Target: a CarD family transcriptional regulator from Lachnospiraceae.

Target sequence: MYKTGDFIVKANTGVCKIADILHLDITDIDKNTLYYKLIPLEDEKAQIYIPTENAHRVTRKVMTVEMAIKLITQIADVEALEIVNDKLREQTYKGILKKNDPKELIKVIKTTYLRKKERLDEGKKNTTADEYYLRLAEKNLMSELSLVLGKSPEEIHKLIVTAVKNKE

Starting nanobody, numbered sequentially along the chain: QVQLQESGGGLVQAGGSLRLSCAASGYRSGFKYMGWYRQAPGKEREFVAAIILSGTPFYADSVKGRFTISRDNAKNTVYLQMNSLKPEDTAVYYCAALSSSSTGPDYWGQGTQVTVSS

Co-folded model of the target and the binder:
């Protein structure tokens, strides 16, 4: 169970702080059910309530320091996404970003980075879609890693870029 | 064969300092990721500090500001400078070289005892 003060990642929202654990006095709600009160780091004025009983279906703890460092060092071994049908590329990226799973975000970063390099080798510019999903995946991953590792976003960005480039 | 050998443990009074060393052998290049973990009696092994090949250090919250990790790539050695030691720092300290591959092995030393008296 999460405790007050814990940081978690909620699906579709991102990093949140557990601000309180309480019963809600609302019509048609079981008054014996406990809720987590969540405050997103990106919007401190937002308040989100989820039942404690079902929380693990839509949340996870933020990575430990060990997990975060291993993730960065393992970037070279993470395989790019296999996009069988190019029409499904954007839908695949959207699904991964909605779920906000760190290893899957790395796959998006690697896939879009490799495509950018391939297109540049052919004298083409990066696509607008790939640029968008690369930036969003980097932002989401940097937000959690910056919190966990106590490093600035710029330091985290350098670590990620270096790890991806060393595969080349 | 990768082998990790810790040294520098011992008994010290609270507020004192110790410097741990971990020498690695059997590896042709520097490890990309080396670190220190500790295990107190009756507790699980916990992360203390790590350093990657670039020299970037990482610390557990409980040791930030008191411990400093460093590495000497020429000697394949990592160091942990432990200052302002507290009785709760008492543990066996393990050196680790962690795999950069999800399928590769992690390497662990045998451990060195650190005891901090009140």
């Amino acid at each position: 169970m999460y405790k007050t003060g814990d940081f978690i990642v909620k699906a579709n929202t991102g990093v949140c702080k557990i601000a309180d654990i309480l019963h809600l006095d609302i019509t048609d709600i079981d008054k014996n059910t406990l809720y987590y009160k969540l405050i997103p780091l990106e919007d401190e004025k937002a308040q989100i309530y989820i039942p404690t009983e079902n929380a693990h279906r839509v949340t996870r703890k933020v990575m430990t320091v060990e997990m975060a460092i291993k993730l960065i060092t393992q970037i070279a071994d993470v395989e790019a996404l296999e996009i069988v049908n190019d029409k499904l590329r954007e839908q695949t990226y959207k699904g991964i970003l909605k779920k906000n799973d760190p290893k899957e975000l790395i796959k998006v970063i690697k896939t879009t980075y490799l495509r950018k390099k391939e297109r540049l080798d052919e004298g083409k510019k990066n696509t607008t879609a790939d640029e968008y999903y690369l930036r969003l995946a980097e932002k989401n991953l940097m937000s959690e890693l910056s919190l966990v590792l106590g490093k600035s976003p710029e330091e985290i960005h350098k670590l990620i870029v270096t790890a991806v480039k060393n595969k080349e | 064969q990768v082998q990790l050998q810790e040294s520098g443990g011992g008994l010290v009074q609270a507020g004192g300092s110790l410097r741990l060393s971990c020498a690695a052998s059997g590896y042709r290049s520097g490890f990309k990721y080396m670190g220190w973990y500790r295990q107190a009696p009756g507790k699980e092994r916990e992360f203390v500090a790590a350093i990657i090949l670039s020299g970037t250090p990482f610390y557990a919250d409980s040791v930030k500001g008191r411990f400093t990790i460093s590495r000497d790539n020429a000697k394949n050695t990592v160091y942990l400078q432990m200052n302002s030691l507290k009785p709760e720092d008492t543990a066996v300290y393990y050196c680790a070289a962690l795999s950069s591959s999800s399928t590769g092995p992690d390497y662990w030393g045998q451990g060195t005892q650190v005891t901090v008296s009140s």

Every structure and binding outcome here is a prediction from a modeled interface, not a measurement.

## Mutant 1

Problem: What does K32A/L98V, in the nanobody's CDR1 and CDR3 loops, do to predicted binding?

Solution: It is greatly improved, and this mutant becomes the parent sequence. Binder K32 has no stable contact, while A32 grazes target T73. V98 gives up leucine's packing on target K70. The pose shifts, and K70 trades its salt bridge with binder D106 for backbone hydrogen bonds with S100 and S102. Smaller side chains may let CDR3 settle differently, though neither replacement is tested alone.

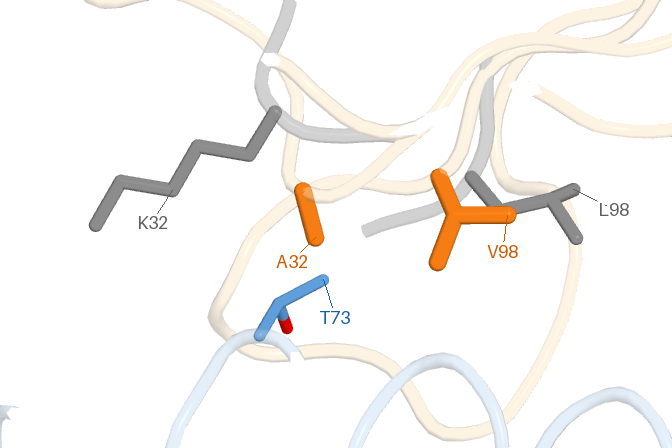
K32A/L98V near target T73, with the old binder overlaid on the new pose, old side chains gray, new ones orange and target residues blue. Here and below, any dashes link polar atoms that lie close in one sampled model; a bond that most other predictions lack is treated as absent in the text.

## Mutant 2

Problem: How does I52L/S100E/S101E, in CDR2 and CDR3, compare?

Solution: Predicted binding is essentially unchanged, and the parent sequence stays. L52 packs against target T73 as isoleucine does, E100 keeps the backbone hydrogen bond to target K70, and E101 still only brushes that lysine. A backbone bond needs no particular side chain, which may explain the tolerance.

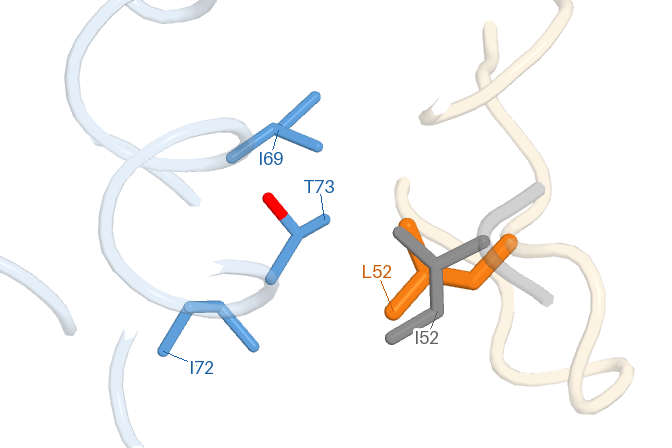
I52L beside target I69, I72 and T73.

## Mutant 3

Problem: What follows from enlarging CDR1 and CDR3 side chains with A32H/T103R?

Solution: The mutant ranks far worse. H32 turns a slight touch on target T73 into packing and a hydrogen bond. R103 gains a backbone hydrogen bond to target K70, while binder S100 loses its own. That loss may matter, but the contacts alone do not explain so large a drop.

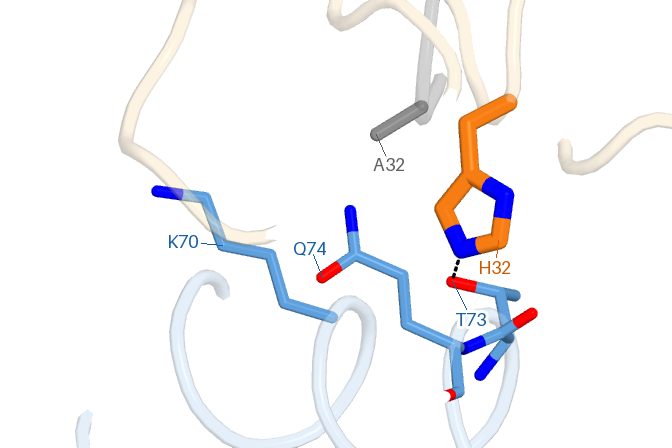
A32H with target K70, T73 and Q74.

## Mutant 4

Problem: How does S99G/S101G/T103N, entirely within CDR3, fare?

Solution: Predicted binding is sharply reduced. Both glycines, like the serines, only skim the target. N103 packs against target M67, but binder S100 loses its bond to target K70. Glycine's flexibility may loosen the loop.

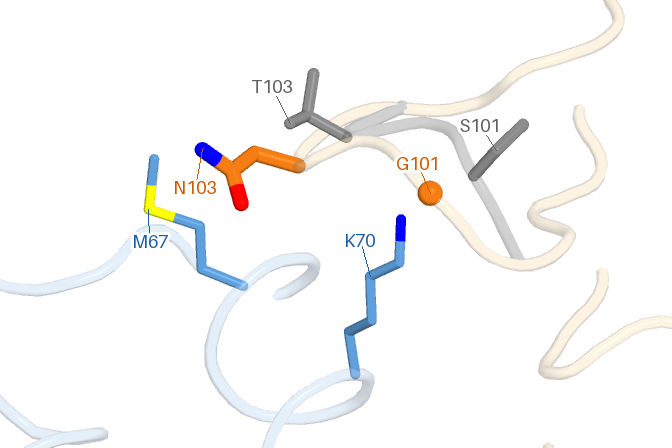
T103N and S101G near target M67 and K70.

## Mutant 5

Problem: Is A50K/S101P, in CDR2 and CDR3, favorable or unfavorable?

Solution: It is computed to be highly unfavorable. In the parent sequence, A50 grazes target I69 and S101 grazes target K70. The mutant cannot be placed reliably, so its contacts are unknown. Lysine may fit poorly beside the hydrophobic I69, or proline may distort CDR3.

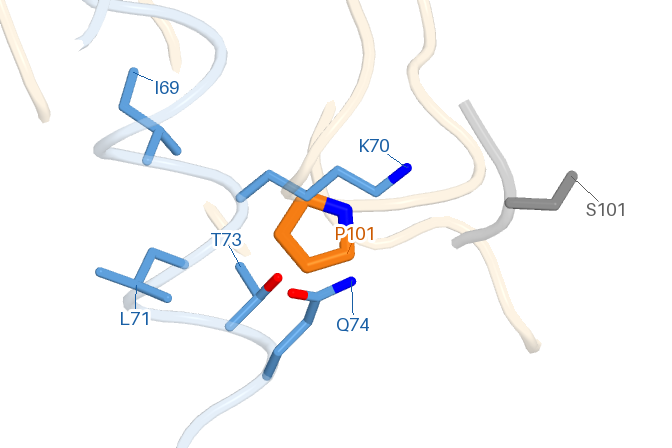
S101P overlaid on the earlier pose, near target I69, K70 and Q74.

## Mutant 6

Problem: What is the effect of Y33P/S99Y/S102L in CDR1 and CDR3?

Solution: A much weaker binder is expected, with no dependable pose. Beforehand, binder Y33 rests against target E66 and I69, while S99 brushes target K70 and S102 makes a backbone bond to it. Losing the aromatic ring at 33 or crowding CDR3 could be responsible.

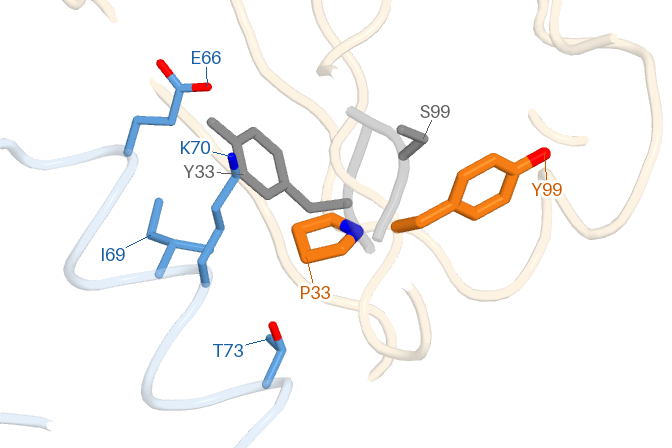
Y33P and S99Y with target E66, I69, K70 and T73.

## Mutant 7

Problem: A50G/T103W shrinks a CDR2 residue and enlarges one in CDR3. Where does it rank?

Solution: It ranks far worse, and its placement is uncertain. Binder A50 originally just reaches target I69, and T103 skims target E66, M67 and K70. Tryptophan may be too bulky there, or glycine may unsettle CDR2.

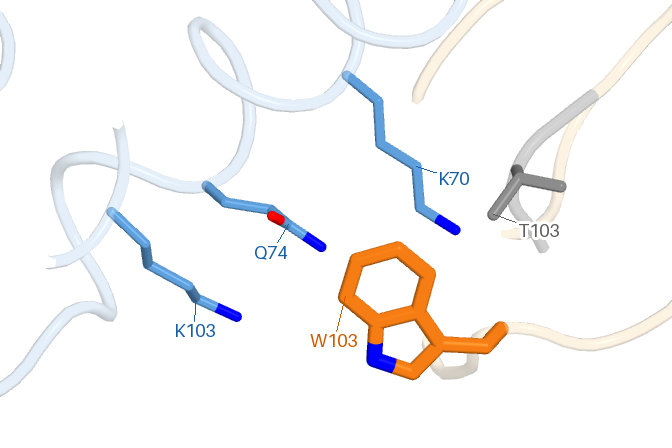
Binder T103W overlaid on the earlier pose, with the target's K70, Q74 and K103.

## Mutant 8

Problem: How does predicted binding respond to F58L/S100K in CDR2 and CDR3?

Solution: It is strongly reduced, and no trustworthy pose emerges. The original F58 lies against target I69, L149, K151 and L159, a largely hydrophobic patch that leucine may fill less well. Binder K100 also puts a positive charge at a position that bonds to target K70, inviting repulsion.

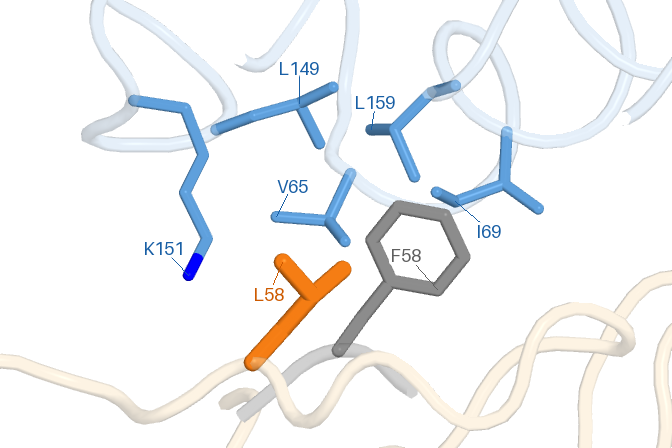
F58L among target V65, I69, L149, K151 and L159.

## Mutant 9

Problem: What about F58G/S99G/S101E, in the same two loops?

Solution: It is predicted to bind far worse. G58 merely grazes target V65 and I69, and binder positions 99 and 101 lose their light touch on target K70. The shifted pose adds contacts, including a hydrogen bond from S102 to target D77. However, binder F47 leaves target I69, and P57 and K64 lose their bonds to target K151 and G150. The missing ring plausibly anchors this side of the interface.

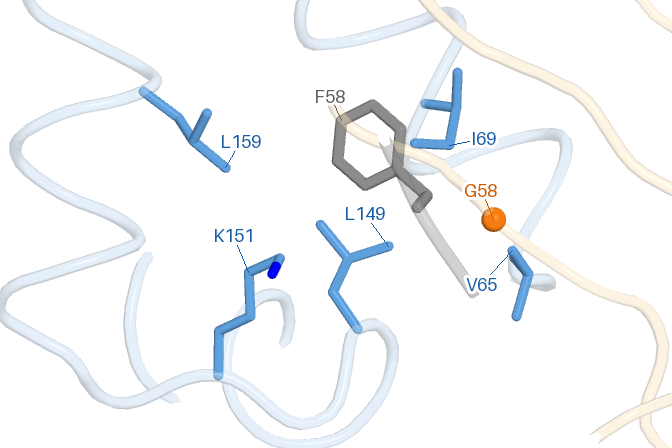
F58G with target V65, I69, L149, K151 and L159.

## Mutant 10

Problem: Y33D/A50L/T103K alters all three CDRs. What is the result?

Solution: The combination is computed to be very unfavorable, and the model cannot settle on a pose. Aspartate replaces a ring that lies against target E66 and I69, possibly repelling the first and leaving the second uncovered. Binder K103 may repel target K70, and L50 may crowd I69.

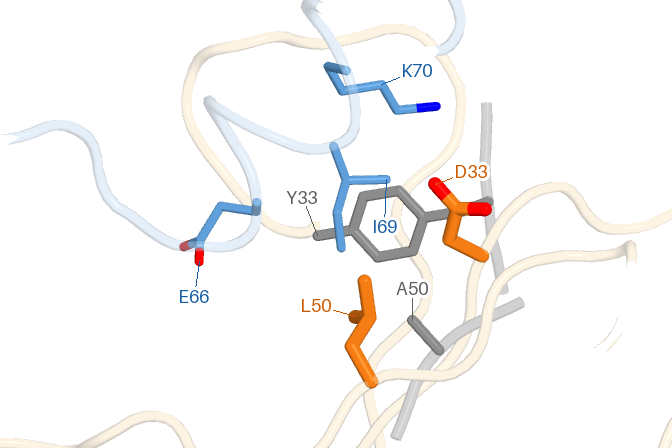
Y33D and A50L near target E66, I69 and K70.

## Mutant 11

Problem: How do the CDR3 replacements S101Q/T103D/G104R perform?

Solution: This mutant is expected to be a stronger binder and becomes the parent sequence. Where threonine only skims the surface, D103 forms a salt bridge with target K70. Q101 still just brushes K70, and position 104 still lacks a stable contact. The charge pair is the likeliest cause, although it is not tested separately.

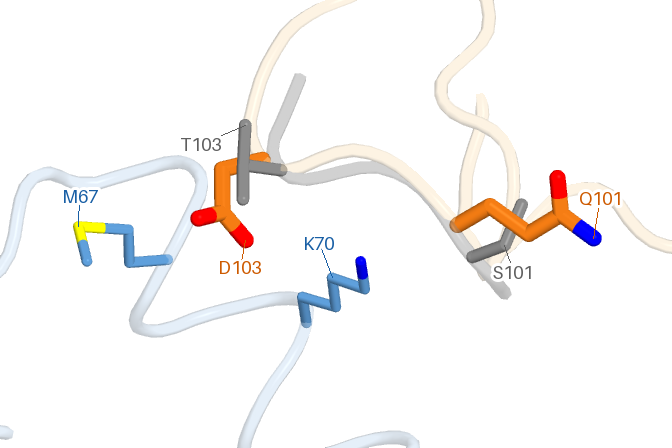
T103D and S101Q beside target M67 and K70.

## Mutant 12

Problem: What happens when CDR2 receives A50Y/I52Y/F58M?

Solution: Predicted binding falls steeply, leaving no reliable pose. In the parent sequence, A50 grazes target I69, I52 meets target T73, and F58 covers target I69, L149 and K151. Two tyrosines may overfill this space, while methionine lacks phenylalanine's flat face.

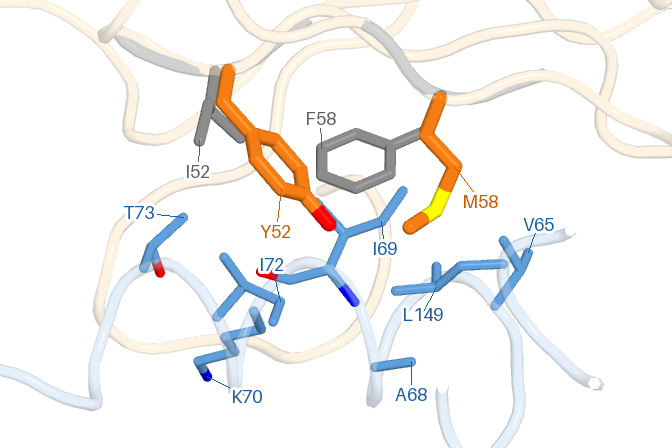
I52Y and F58M overlaid on the earlier pose, near target I69, T73 and L149.

## Mutant 13

Problem: Does P57Y/S102W, in CDR2 and CDR3, rank better or worse?

Solution: It ranks much worse. Y57 keeps the backbone bond to target K151, while W102 exchanges its backbone bond for packing against target K70, L71 and Q74. The pose moves, breaking hydrogen bonds from binder Y37, K64 and S100 to target E66, G150 and K70, respectively. The added packing apparently cannot repay those losses.

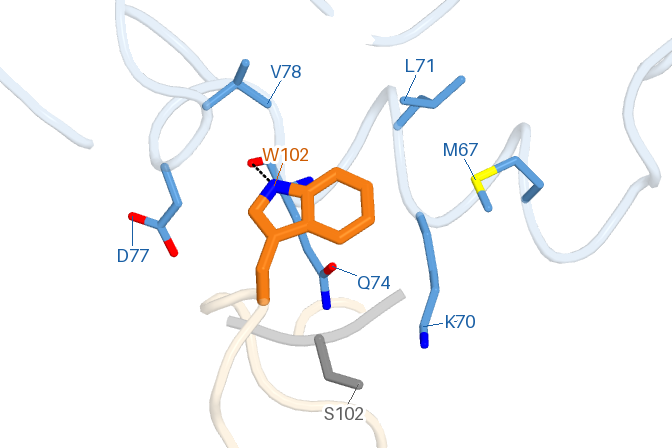
S102W near target K70, L71 and Q74, with the old binder overlaid on the new pose.

## Mutant 14

Problem: I52R/Q101E adds charges to CDR2 and CDR3. How does it fare?

Solution: It is expected to be a far weaker binder, with an unresolved pose. Beforehand, I52 packs against target T73 and Q101 grazes target K70. Since mutant 2 tolerates E101, suspicion falls on the long, charged arginine replacing a compact hydrophobic residue.

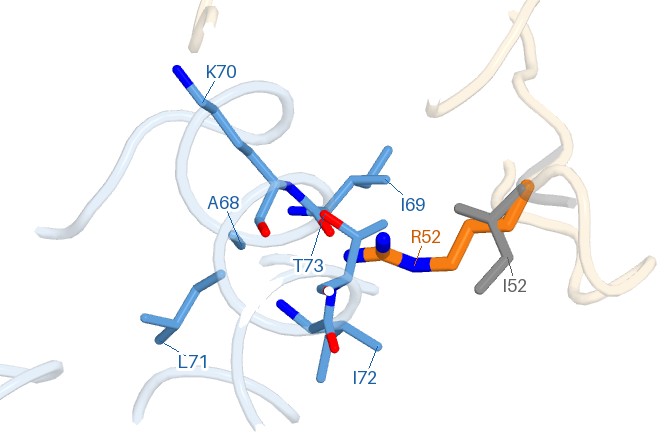
I52R overlaid on the earlier pose, beside target I69, I72 and T73.

## Mutant 15

Problem: What comes of trimming CDR1 and CDR3 side chains with Y33A/Q101G?

Solution: Predicted binding is greatly reduced. Tyrosine's packing on target I69 dwindles to light touches on I69 and T73. G101 gains a backbone bond to target D77, but the pose shifts and binder Y37, K64 and S100 lose their hydrogen bonds. As in mutants 6 and 10, removing the ring may take away a support.

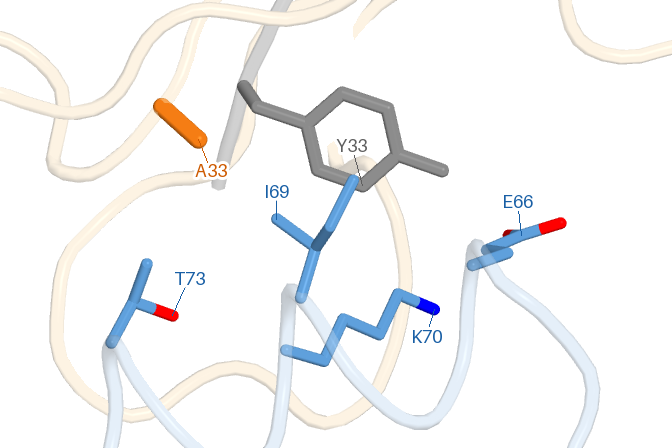
Y33A with target E66, I69, K70 and T73.

## Mutant 16

Problem: How does P57T/Q101G/R104G, in CDR2 and CDR3, compare with the parent sequence?

Solution: It is predicted to bind worse. T57 retains the backbone bond to target K151, G101 loses a faint contact with target K70, and G104 gains one with target E66. These small differences do not explain the decline, though added loop flexibility might.

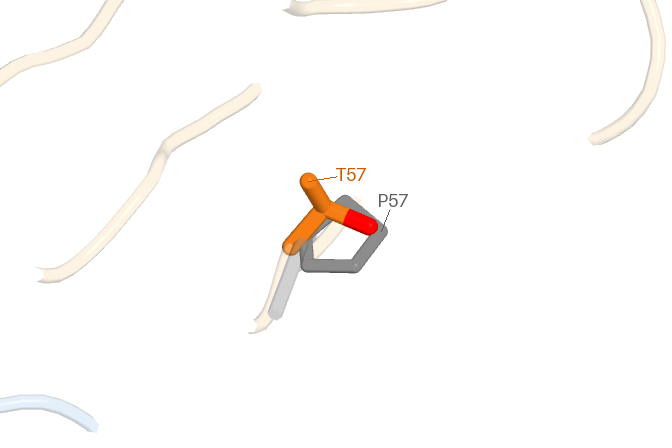
P57T, with no target residue close enough to draw.

## The resulting design

The best design is mutant 11, which carries K32A/L98V/S101Q/T103D/G104R. It ranks far better than the start, with a moderately confident predicted interface.

Final sequence: QVQLQESGGGLVQAGGSLRLSCAASGYRSGFAYMGWYRQAPGKEREFVAAIILSGTPFYADSVKGRFTISRDNAKNTVYLQMNSLKPEDTAVYYCAAVSSQSDRPDYWGQGTQVTVSS

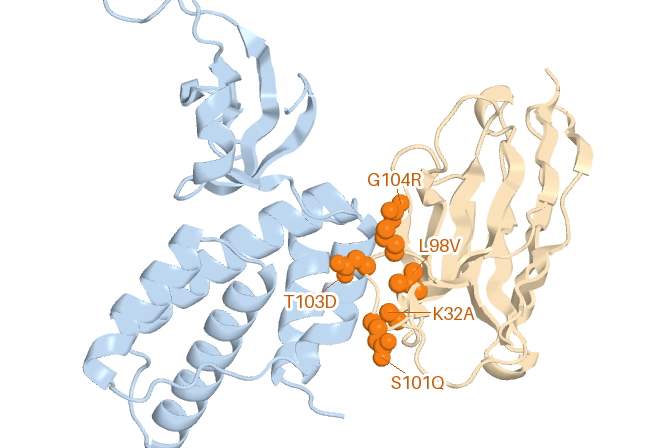
The final complex, with the target pale blue, the binder pale orange and side chains that differ from the start as orange spheres.

The predictions favor aromatic binder residues at 33, 47 and 58 around target I69, with F58 also reaching target L149 and K151. Against target T73, they accept isoleucine or leucine at 52. Target K70 appears best served by an aspartate at binder 103 and backbone hydrogen bonds from 100 and 102. Binder Y37, P57 and K64 add hydrogen bonds to target E66, K151 and G150, respectively, and binder T56 packs against target L159.

Because every mutant combines replacements, the cautions are inferences. The predictions favor keeping alanine at 50 and the rings at 33 and 58, while avoiding arginine or tyrosine at 52, positive charge at 100 or 103, bulk at 102 or 103, and extra glycines in CDR3.